# Side-chain requirements for a minibinder against a rhodanese domain

A protein surface that mixes exposed hydrocarbon with charged groups poses a double problem, because a binder must cover the nonpolar patches without stranding the neighbouring charges away from water. The site studied here, on a rhodanese domain-containing protein, was of this kind, with leucine, valine and isoleucine lying among glutamate, arginine and lysine.

Target sequence, possibly one domain of the protein: MNHSNDIKAREIKERLTNNELLNLLDVREKIEYHTHNIGGLNIPVGKLKESLEQLQWQYNDEIIVICSAGLRSETAKSILEQNGYQNVRNLTGGLLAIEKLQSI

Starting minibinder, 92 residues: SEREERMRRFRKRLAQLLLELLETGDIDRTLRKAKEELERALEETRDAPEEERRYYRLFFLIILGPMIAFAKEKGDKERVRELEREAREVLQ

Computed backbone of the complex, before any changes:
């Protein structure tokens, strides 16, 4: 398992700006997602294990897990790795880190 | 750096506590251990820049959210109020 394969906000911003299609999993609550998001699939972290069948990604696909600050998505990464996903990357600093980059 | 490793370790420990909360539903254990982790981090960094110490308080506030959500789903209003009080105390 790649324990150091986290992803930083600058990389995500660059890839989105280049119109890459990213496999984003936002593990915040639905009200949070509907208020503001950067796309992807939304499955609250508390329901992730029961909802793995909703993921249409292969076990070796890059999956980027997102929450507000990186804590819930770290938990989500653990859940996915325990269930066979091999290329899960946590957004370090979460959406807050992306927002800080946009203030320029 | 040593600061970055302390911050990373704290985040990973809180993320593990959240995983355990989701598996067991034990809010009391999660709160107690999260408070212990925060106290340890703040004691260890008494002389560190306030930015690092705010990071620990921020992540403690963040893990309170899932605990509150769990308590609300159980209808445990007393627990919700207790957890909201914890959040206010950390901000002071």
């Amino acid at each position: 398992m790649n324990h150091s394969n986290d992803i930083k906000a600058r990389e995500i911003k660059e890839r989105l700006t280049n119109n890459e299609l990213l496999n984003l999993l936002d593990v915040r609550e639905k009200i949070e997602y509907h208020t503001h998001n950067i796309g992807g699939l939304n499955i609250p972290v508390g329901k992730l294990k029961e909802s793995l069948e909703q993921l249409q990604w292969q076990y070796n696909d890059e999956i980027i897990v997102i929450c507000s600050a990186g804590l819930r998505s770290e938990t989500a990464k653990s859940i996915l790795e325990q269930n066979g996903y091999q290329n899960v990357r946590n957004l370090t600093g979460g959406l807050l880190a992306i927002e800080k980059l946009q203030s320029i | 750096s040593e600061r970055e490793e302390r911050m990373r370790r704290f985040r990973k420990r809180l993320a593990q506590l959240l995983l355990e909360l989701l598996e067991t539903g034990d809010i009391d254990r999660t709160l107690r251990k999260a408070k212990e982790e925060l106290e340890r981090a703040l004691e260890e960094t008494r002389d560190a820049p306030e930015e690092e110490r705010r990071y620990y308080r921020l992540f403690f506030l963040i893990i309170l959210g899932p605990m509150i959500a769990f308590a609300k789903e159980k209808g445990d209003k007393e627990r919700v109020r207790e957890l909201e009080r914890e959040a206010r105390e950390v901000l002071q």

All structures were computed, and every gain or loss in binding was a prediction, not a measurement.

The starting binder met the target with helices 1 and 3. On helix 1, Arg11 and Lys12 formed salt bridges with target Glu74, and Arg11 also paired with target Asp6. Binder Ala15 lay against target Glu74 and made a backbone hydrogen bond to target Thr75, while binder Leu18, Leu19 and Leu22 covered the adjoining surface. From helix 3, Phe59 and Ile62 rested on target Leu71.

## The nonpolar faces of helices 1 and 3

The first step swapped binder leucine 18 to lysine, and predicted binding was far weaker. In helix 1, Leu18 had lain against target Arg72 and Thr75; with lysine, the binder could not be placed reliably on the target. A partly buried positive charge beside an arginine was a plausible cause, although there were no dependable new contacts to inspect.

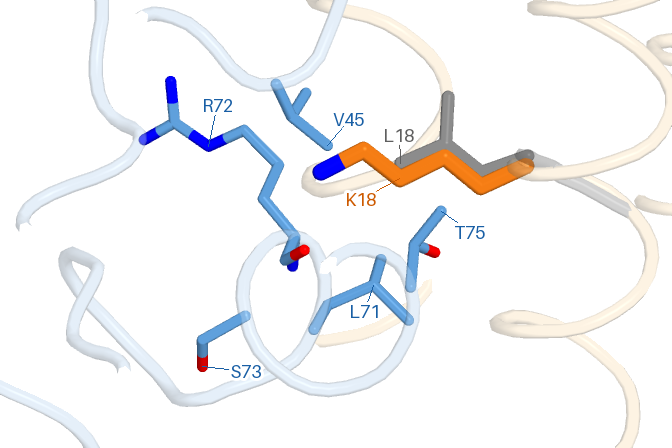
Leucine 18 (old side chain, gray) to lysine (new, orange), overlaid on the earlier pose, with target residues in blue, including Arg72 and Thr75. Only one of the repeated predictions is pictured each time, with dashes for its possible hydrogen bonds; the discussion ignores those that don't recur across predictions.

Changing phenylalanine 59 to methionine on binder helix 3 gave higher predicted affinity, and the swap was kept. The ring had touched target Ala69 and Leu71, whereas methionine touched only Leu71, and binder Arg11 lost its salt bridge to target Asp6. These losses did not explain the gain, though a flexible thioether may have fitted the leucine more comfortably than a rigid ring.

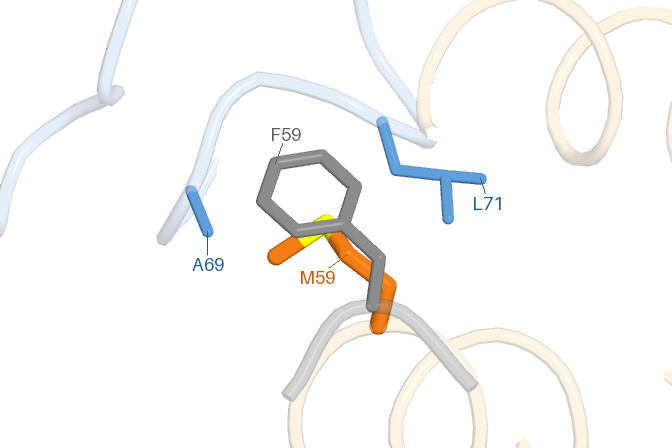
Phenylalanine 59 to methionine, beside target Ala69 and Leu71.

The next swap, leucine 22 to phenylalanine on binder helix 1, was superior by the score and was also carried forward. Phenylalanine preserved the contacts with target Val45 and Gly46 and extended to Thr75, while binder Leu18 lost contact with target Arg72. Glycine leaves backbone exposed for a flat ring to cover, which may have helped in this version of the binder.

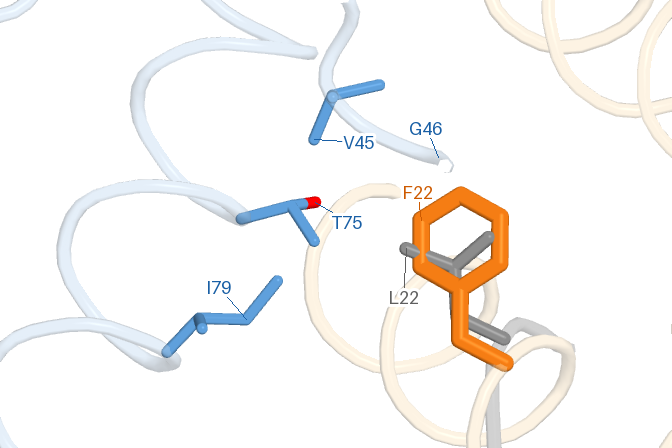
Leucine 22 to phenylalanine, with target Val45, Gly46, Thr75 and Ile79.

## Around target Gln82, Arg72 and Val45

Predicted affinity was lower when binder glutamate 23 was changed to threonine, so glutamate stayed. This helix 1 residue had only grazed target Gln82, and threonine made no lasting contact. So marginal an interaction explained little; the poorer helix-forming tendency of a β-branched residue may have contributed.

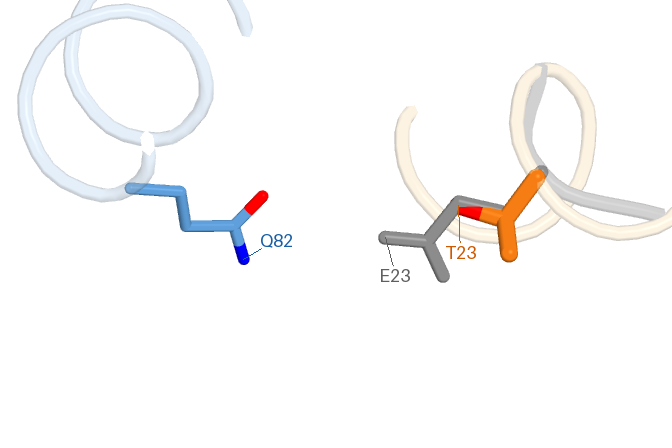
Glutamate 23 to threonine, near target Gln82.

Swapping binder proline 66 to glutamine made predicted binding stronger and gave a new best design so far. Proline had simply rested against target Arg72. Glutamine kept that contact and added hydrogen bonds to target Glu29 and Arg72. Binder Leu18 regained its contact with the arginine, and binder Ile62 shifted onto it from target Leu71. An amide both donates and accepts hydrogen bonds, which probably suited these oppositely charged partners, and removing proline may also have steadied helix 3.

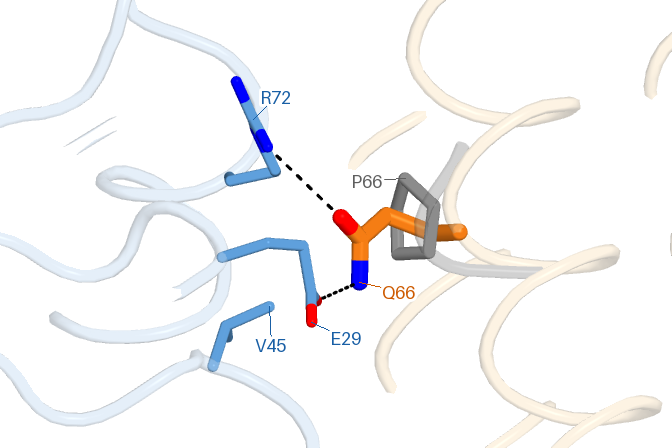
Proline 66 to glutamine, with target Glu29, Val45 and Arg72.

The following step returned binder phenylalanine 22 to leucine, and predicted affinity was essentially unchanged. Leucine still covered target Val45 and Gly46 but no longer reached Thr75. The ring's earlier advantage therefore seemed to depend on context, fading once binder Gln66 was present. Phe22 was retained.

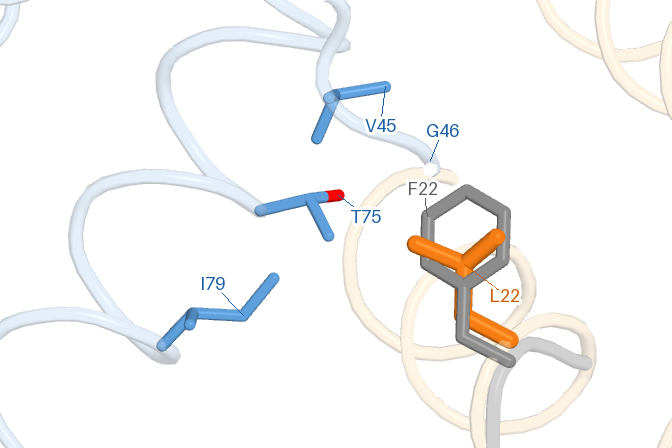
Phenylalanine 22 to leucine, with target Val45, Gly46, Thr75 and Ile79.

## The binder's charged positions

A swap of glutamate 73 to tryptophan on binder helix 3 was expected to hurt binding and was set aside. Glutamate had formed a salt bridge with target Lys47, while tryptophan found no stable partner. Binder Arg8 gained contact with target His3, but binder Gln66 lost its hydrogen bond to target Arg72. The cost could have come from the missing charge or from a wider disturbance by the bulky indole, which this step alone could not distinguish.

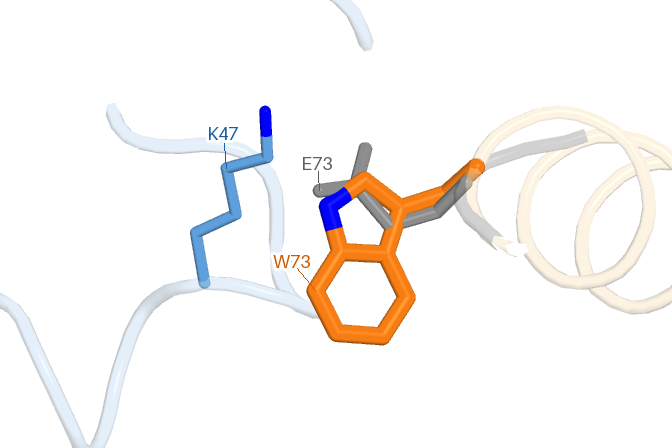
Glutamate 73 to tryptophan, near target Lys47.

Trimming binder lysine 12 to alanine was far inferior by the score. The salt bridge from this helix 1 position to target Glu74 gave way to a glancing contact, and binder Ile62 picked up target Leu71. Alanine presumably lacked both the reach and the charge to complement the carboxylate.

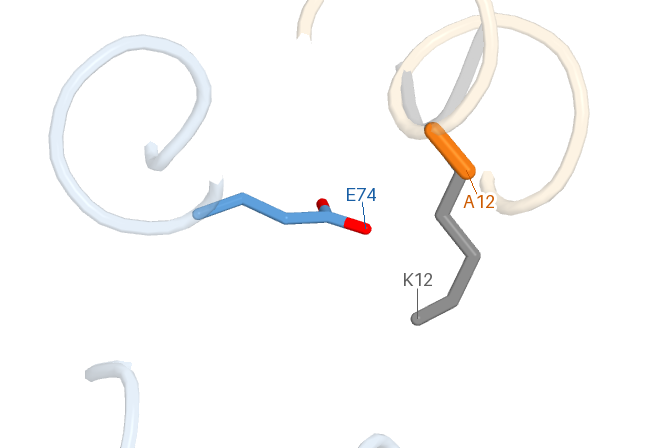
Lysine 12 to alanine, beside target Glu74.

Changing binder glutamate 73 to serine left predicted binding about level with the best design so far, which stayed in place. Serine made no persistent target contact, so the salt bridge to target Lys47 disappeared, while binder Lys12 and Ile62 gained packing against target Glu74 and Leu71, respectively. The bridge thus appeared dispensable, and tryptophan's penalty more likely reflected its bulk or hydrophobicity.

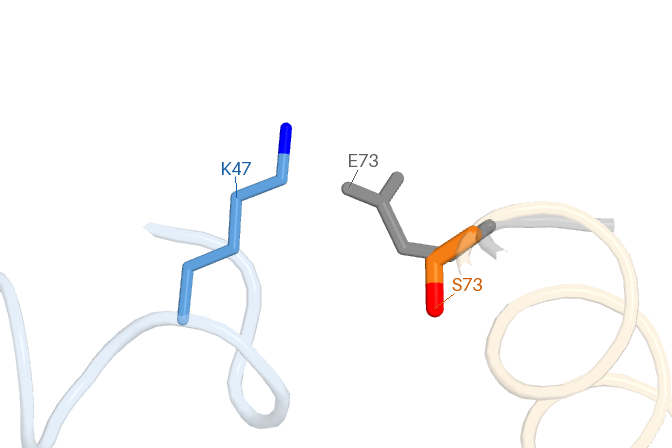
Glutamate 73 to serine, near target Lys47.

The swap of binder arginine 3 to proline made no appreciable difference by the score and was not adopted. Neither residue engaged the target steadily. Proline is often tolerated in the first turn of a helix, which may explain why helix 1 accepted it.

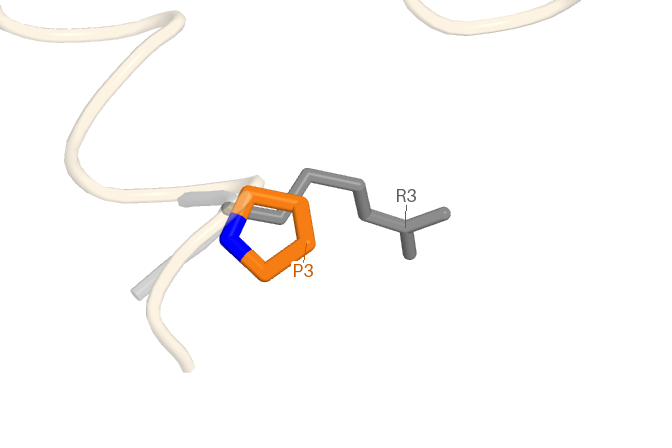
Arginine 3 to proline, with no target residue near enough to be drawn.

## Along the target segment from Ala69 to Thr75

Predicted affinity was much lower after the swap of binder leucine 18 to glutamine. Where leucine had fitted against target Arg72 and Thr75, the variant yielded no trustworthy bound arrangement. Since glutamine is neutral, charge repulsion could not account for both this result and that of lysine. Loss of a hydrophobic side chain was the likelier common cause.

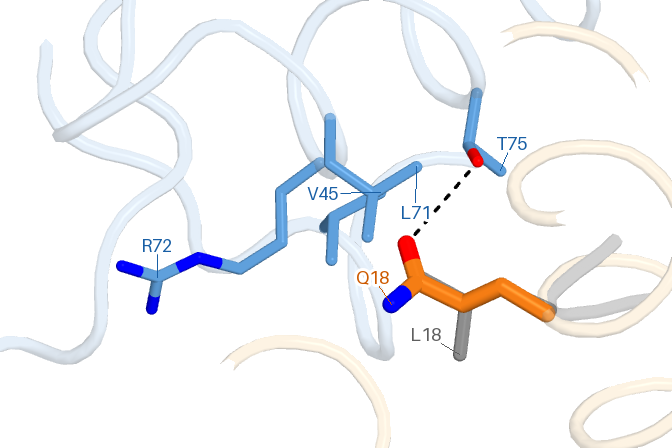
Leucine 18 to glutamine, overlaid on the earlier pose, with target Val45, Leu71, Arg72 and Thr75.

Changing binder methionine 59 to tyrosine gave weaker predicted binding. Tyrosine kept methionine's contact with target Leu71, and it also leaned on target Ala69 and hydrogen-bonded to its backbone. The added interactions brought no net benefit. Both aromatic residues had fared worse than methionine, suggesting that a rigid ring sat poorly beside this target loop.

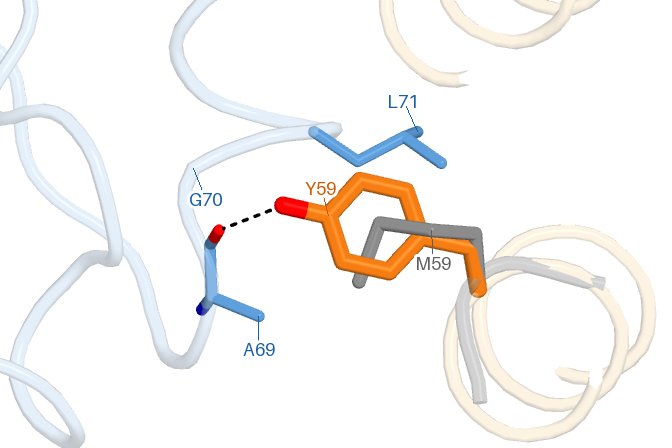
Methionine 59 to tyrosine, with target Ala69, Gly70 and Leu71.

The swap of binder lysine 12 to histidine was inferior by the score. A hydrogen bond replaced the salt bridge to target Glu74, the imidazole touched target Met1, and binder Gln66 lost its hydrogen bond to target Arg72. Histidine, shorter than lysine and mostly neutral, probably offered a partial substitute, consistent with a smaller penalty than that of alanine.

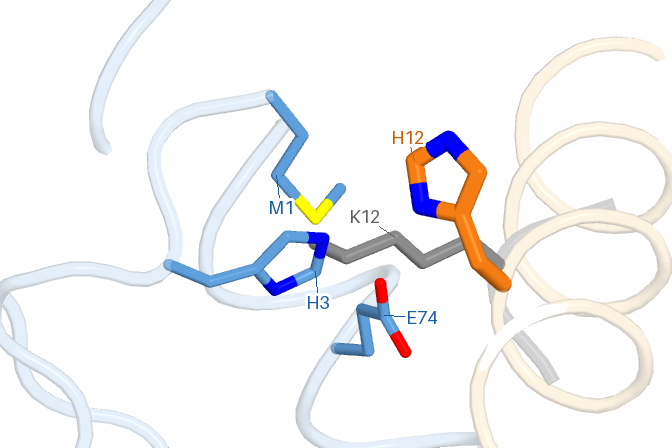
Lysine 12 to histidine, with target Met1, His3 and Glu74.

Predicted binding became far weaker on changing binder isoleucine 62 to leucine. Isoleucine had pressed against target Arg72, whereas its isomer only brushed target Ala69 and Leu71. Binder Leu14 and Met59 both lost contact with target Leu71, and binder Gln66 lost its hydrogen bond to target Glu29, although binder Lys12 gained packing against target Glu74. Moving a single methyl branch apparently altered how both helices were seated.

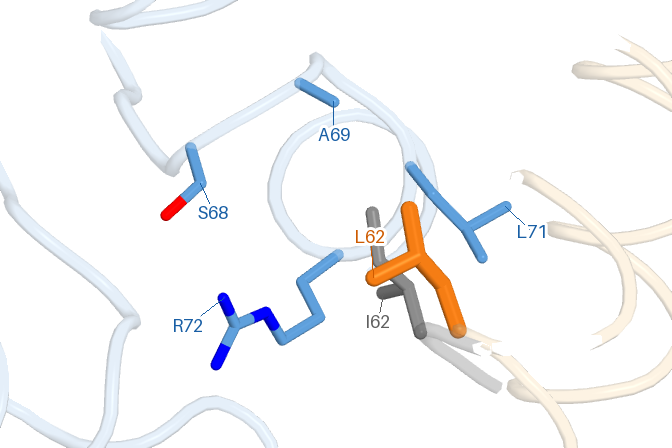
Isoleucine 62 to leucine, with target Ser68, Ala69, Leu71 and Arg72.

## The neighbourhood of target Glu29 and Arg72

Swapping binder glutamine 66 to aspartate was expected to hurt binding greatly. Aspartate stayed against target Arg72 and formed a salt bridge with it, in place of the amide's hydrogen bonds to target Glu29 and Arg72. Binder Ile62 moved from that arginine to target Leu71, which binder Leu14 and Met59 no longer touched, and binder Lys12 gained packing against target Glu74. A short carboxylate cannot donate a hydrogen bond and may have repelled target Glu29, outweighing the new ion pair.

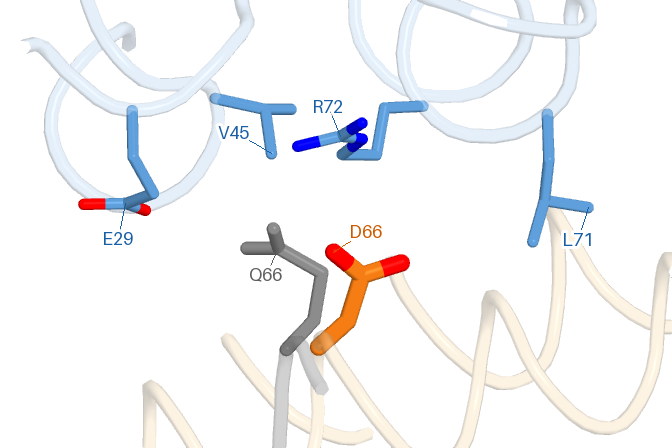
Glutamine 66 to aspartate, with target Glu29, Val45, Leu71 and Arg72.

On binder helix 3, changing alanine 69 to arginine left predicted affinity much the same, and alanine was kept. Alanine had scarcely reached target Glu29, whereas arginine lay against it and formed a salt bridge. Binder Ile62 gained contact with target Leu71, but binder Gln66 lost its hydrogen bonds to target Glu29 and Arg72. One polar arrangement seemed to have displaced another of similar worth.

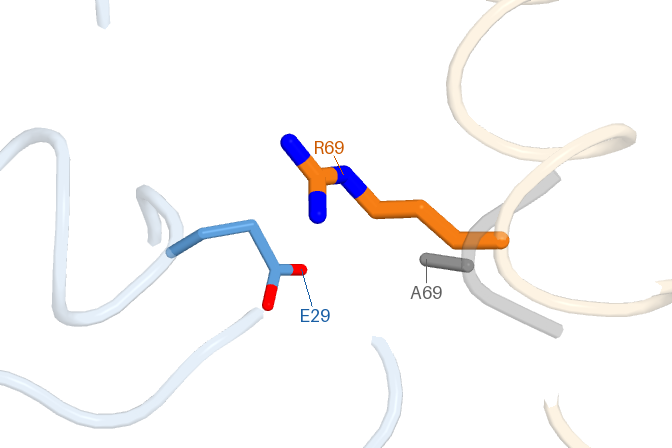
Binder alanine 69 to arginine, beside target Glu29.

Enlarging binder leucine 18 to phenylalanine gave far lower predicted affinity. The ring maintained leucine's contacts with target Arg72 and Thr75 and added Leu71, but binder Gln66 lost both its packing and its hydrogen bond with target Arg72. Hydrophobicity alone thus appeared insufficient, and the larger side chain probably crowded the region around the arginine.

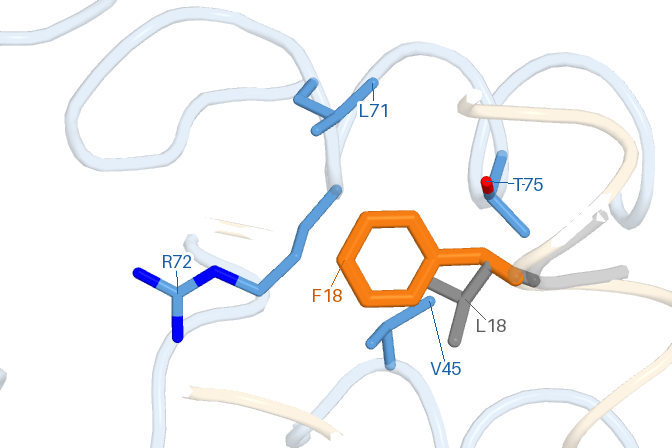
Leucine 18 to phenylalanine, with target Val45, Leu71, Arg72 and Thr75.

## The interface as a whole

The best design overall carried phenylalanine 59 to methionine, leucine 22 to phenylalanine and proline 66 to glutamine. Its predicted binding was far stronger than that of the starting design, and its interface was modelled with confidence.

Final sequence: SEREERMRRFRKRLAQLLLELFETGDIDRTLRKAKEELERALEETRDAPEEERRYYRLMFLIILGQMIAFAKEKGDKERVRELEREAREVLQ

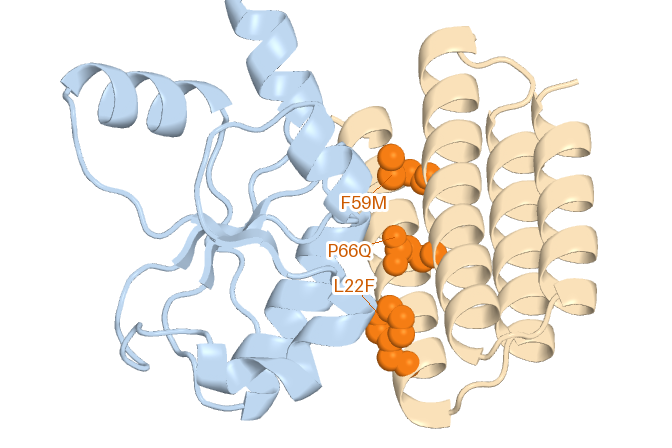
The final complex, with the target in pale blue, the binder in pale orange and the side chains that differ from the start as orange spheres.

The predictions favored a closely fitted nonpolar centre over target Leu71, Arg72 and Thr75. On the binder, this meant leucine at 18, β-branched isoleucine at 62 and flexible methionine at 59, with either phenylalanine or leucine at 22 over target Val45 and Gly46. The preferred polar partners were binder Lys12, offering a long positive side chain to target Glu74, and binder Gln66, offering a neutral amide to target Glu29 and Arg72. Binder Arg11, Leu14, Ala15 and Leu19 also lined the modelled interface but were never varied.

The predictions disfavored polar or aromatic residues at binder position 18, rings at 59, leucine at 62, aspartate at 66 and loss of the charge at 12, as well as threonine at 23 and tryptophan at 73. Serine at 73, arginine at 69 and proline at 3 were tolerated without benefit. Overall, they favored preserving the fit around target Leu71 and Arg72 over adding contacts or salt bridges at its expense.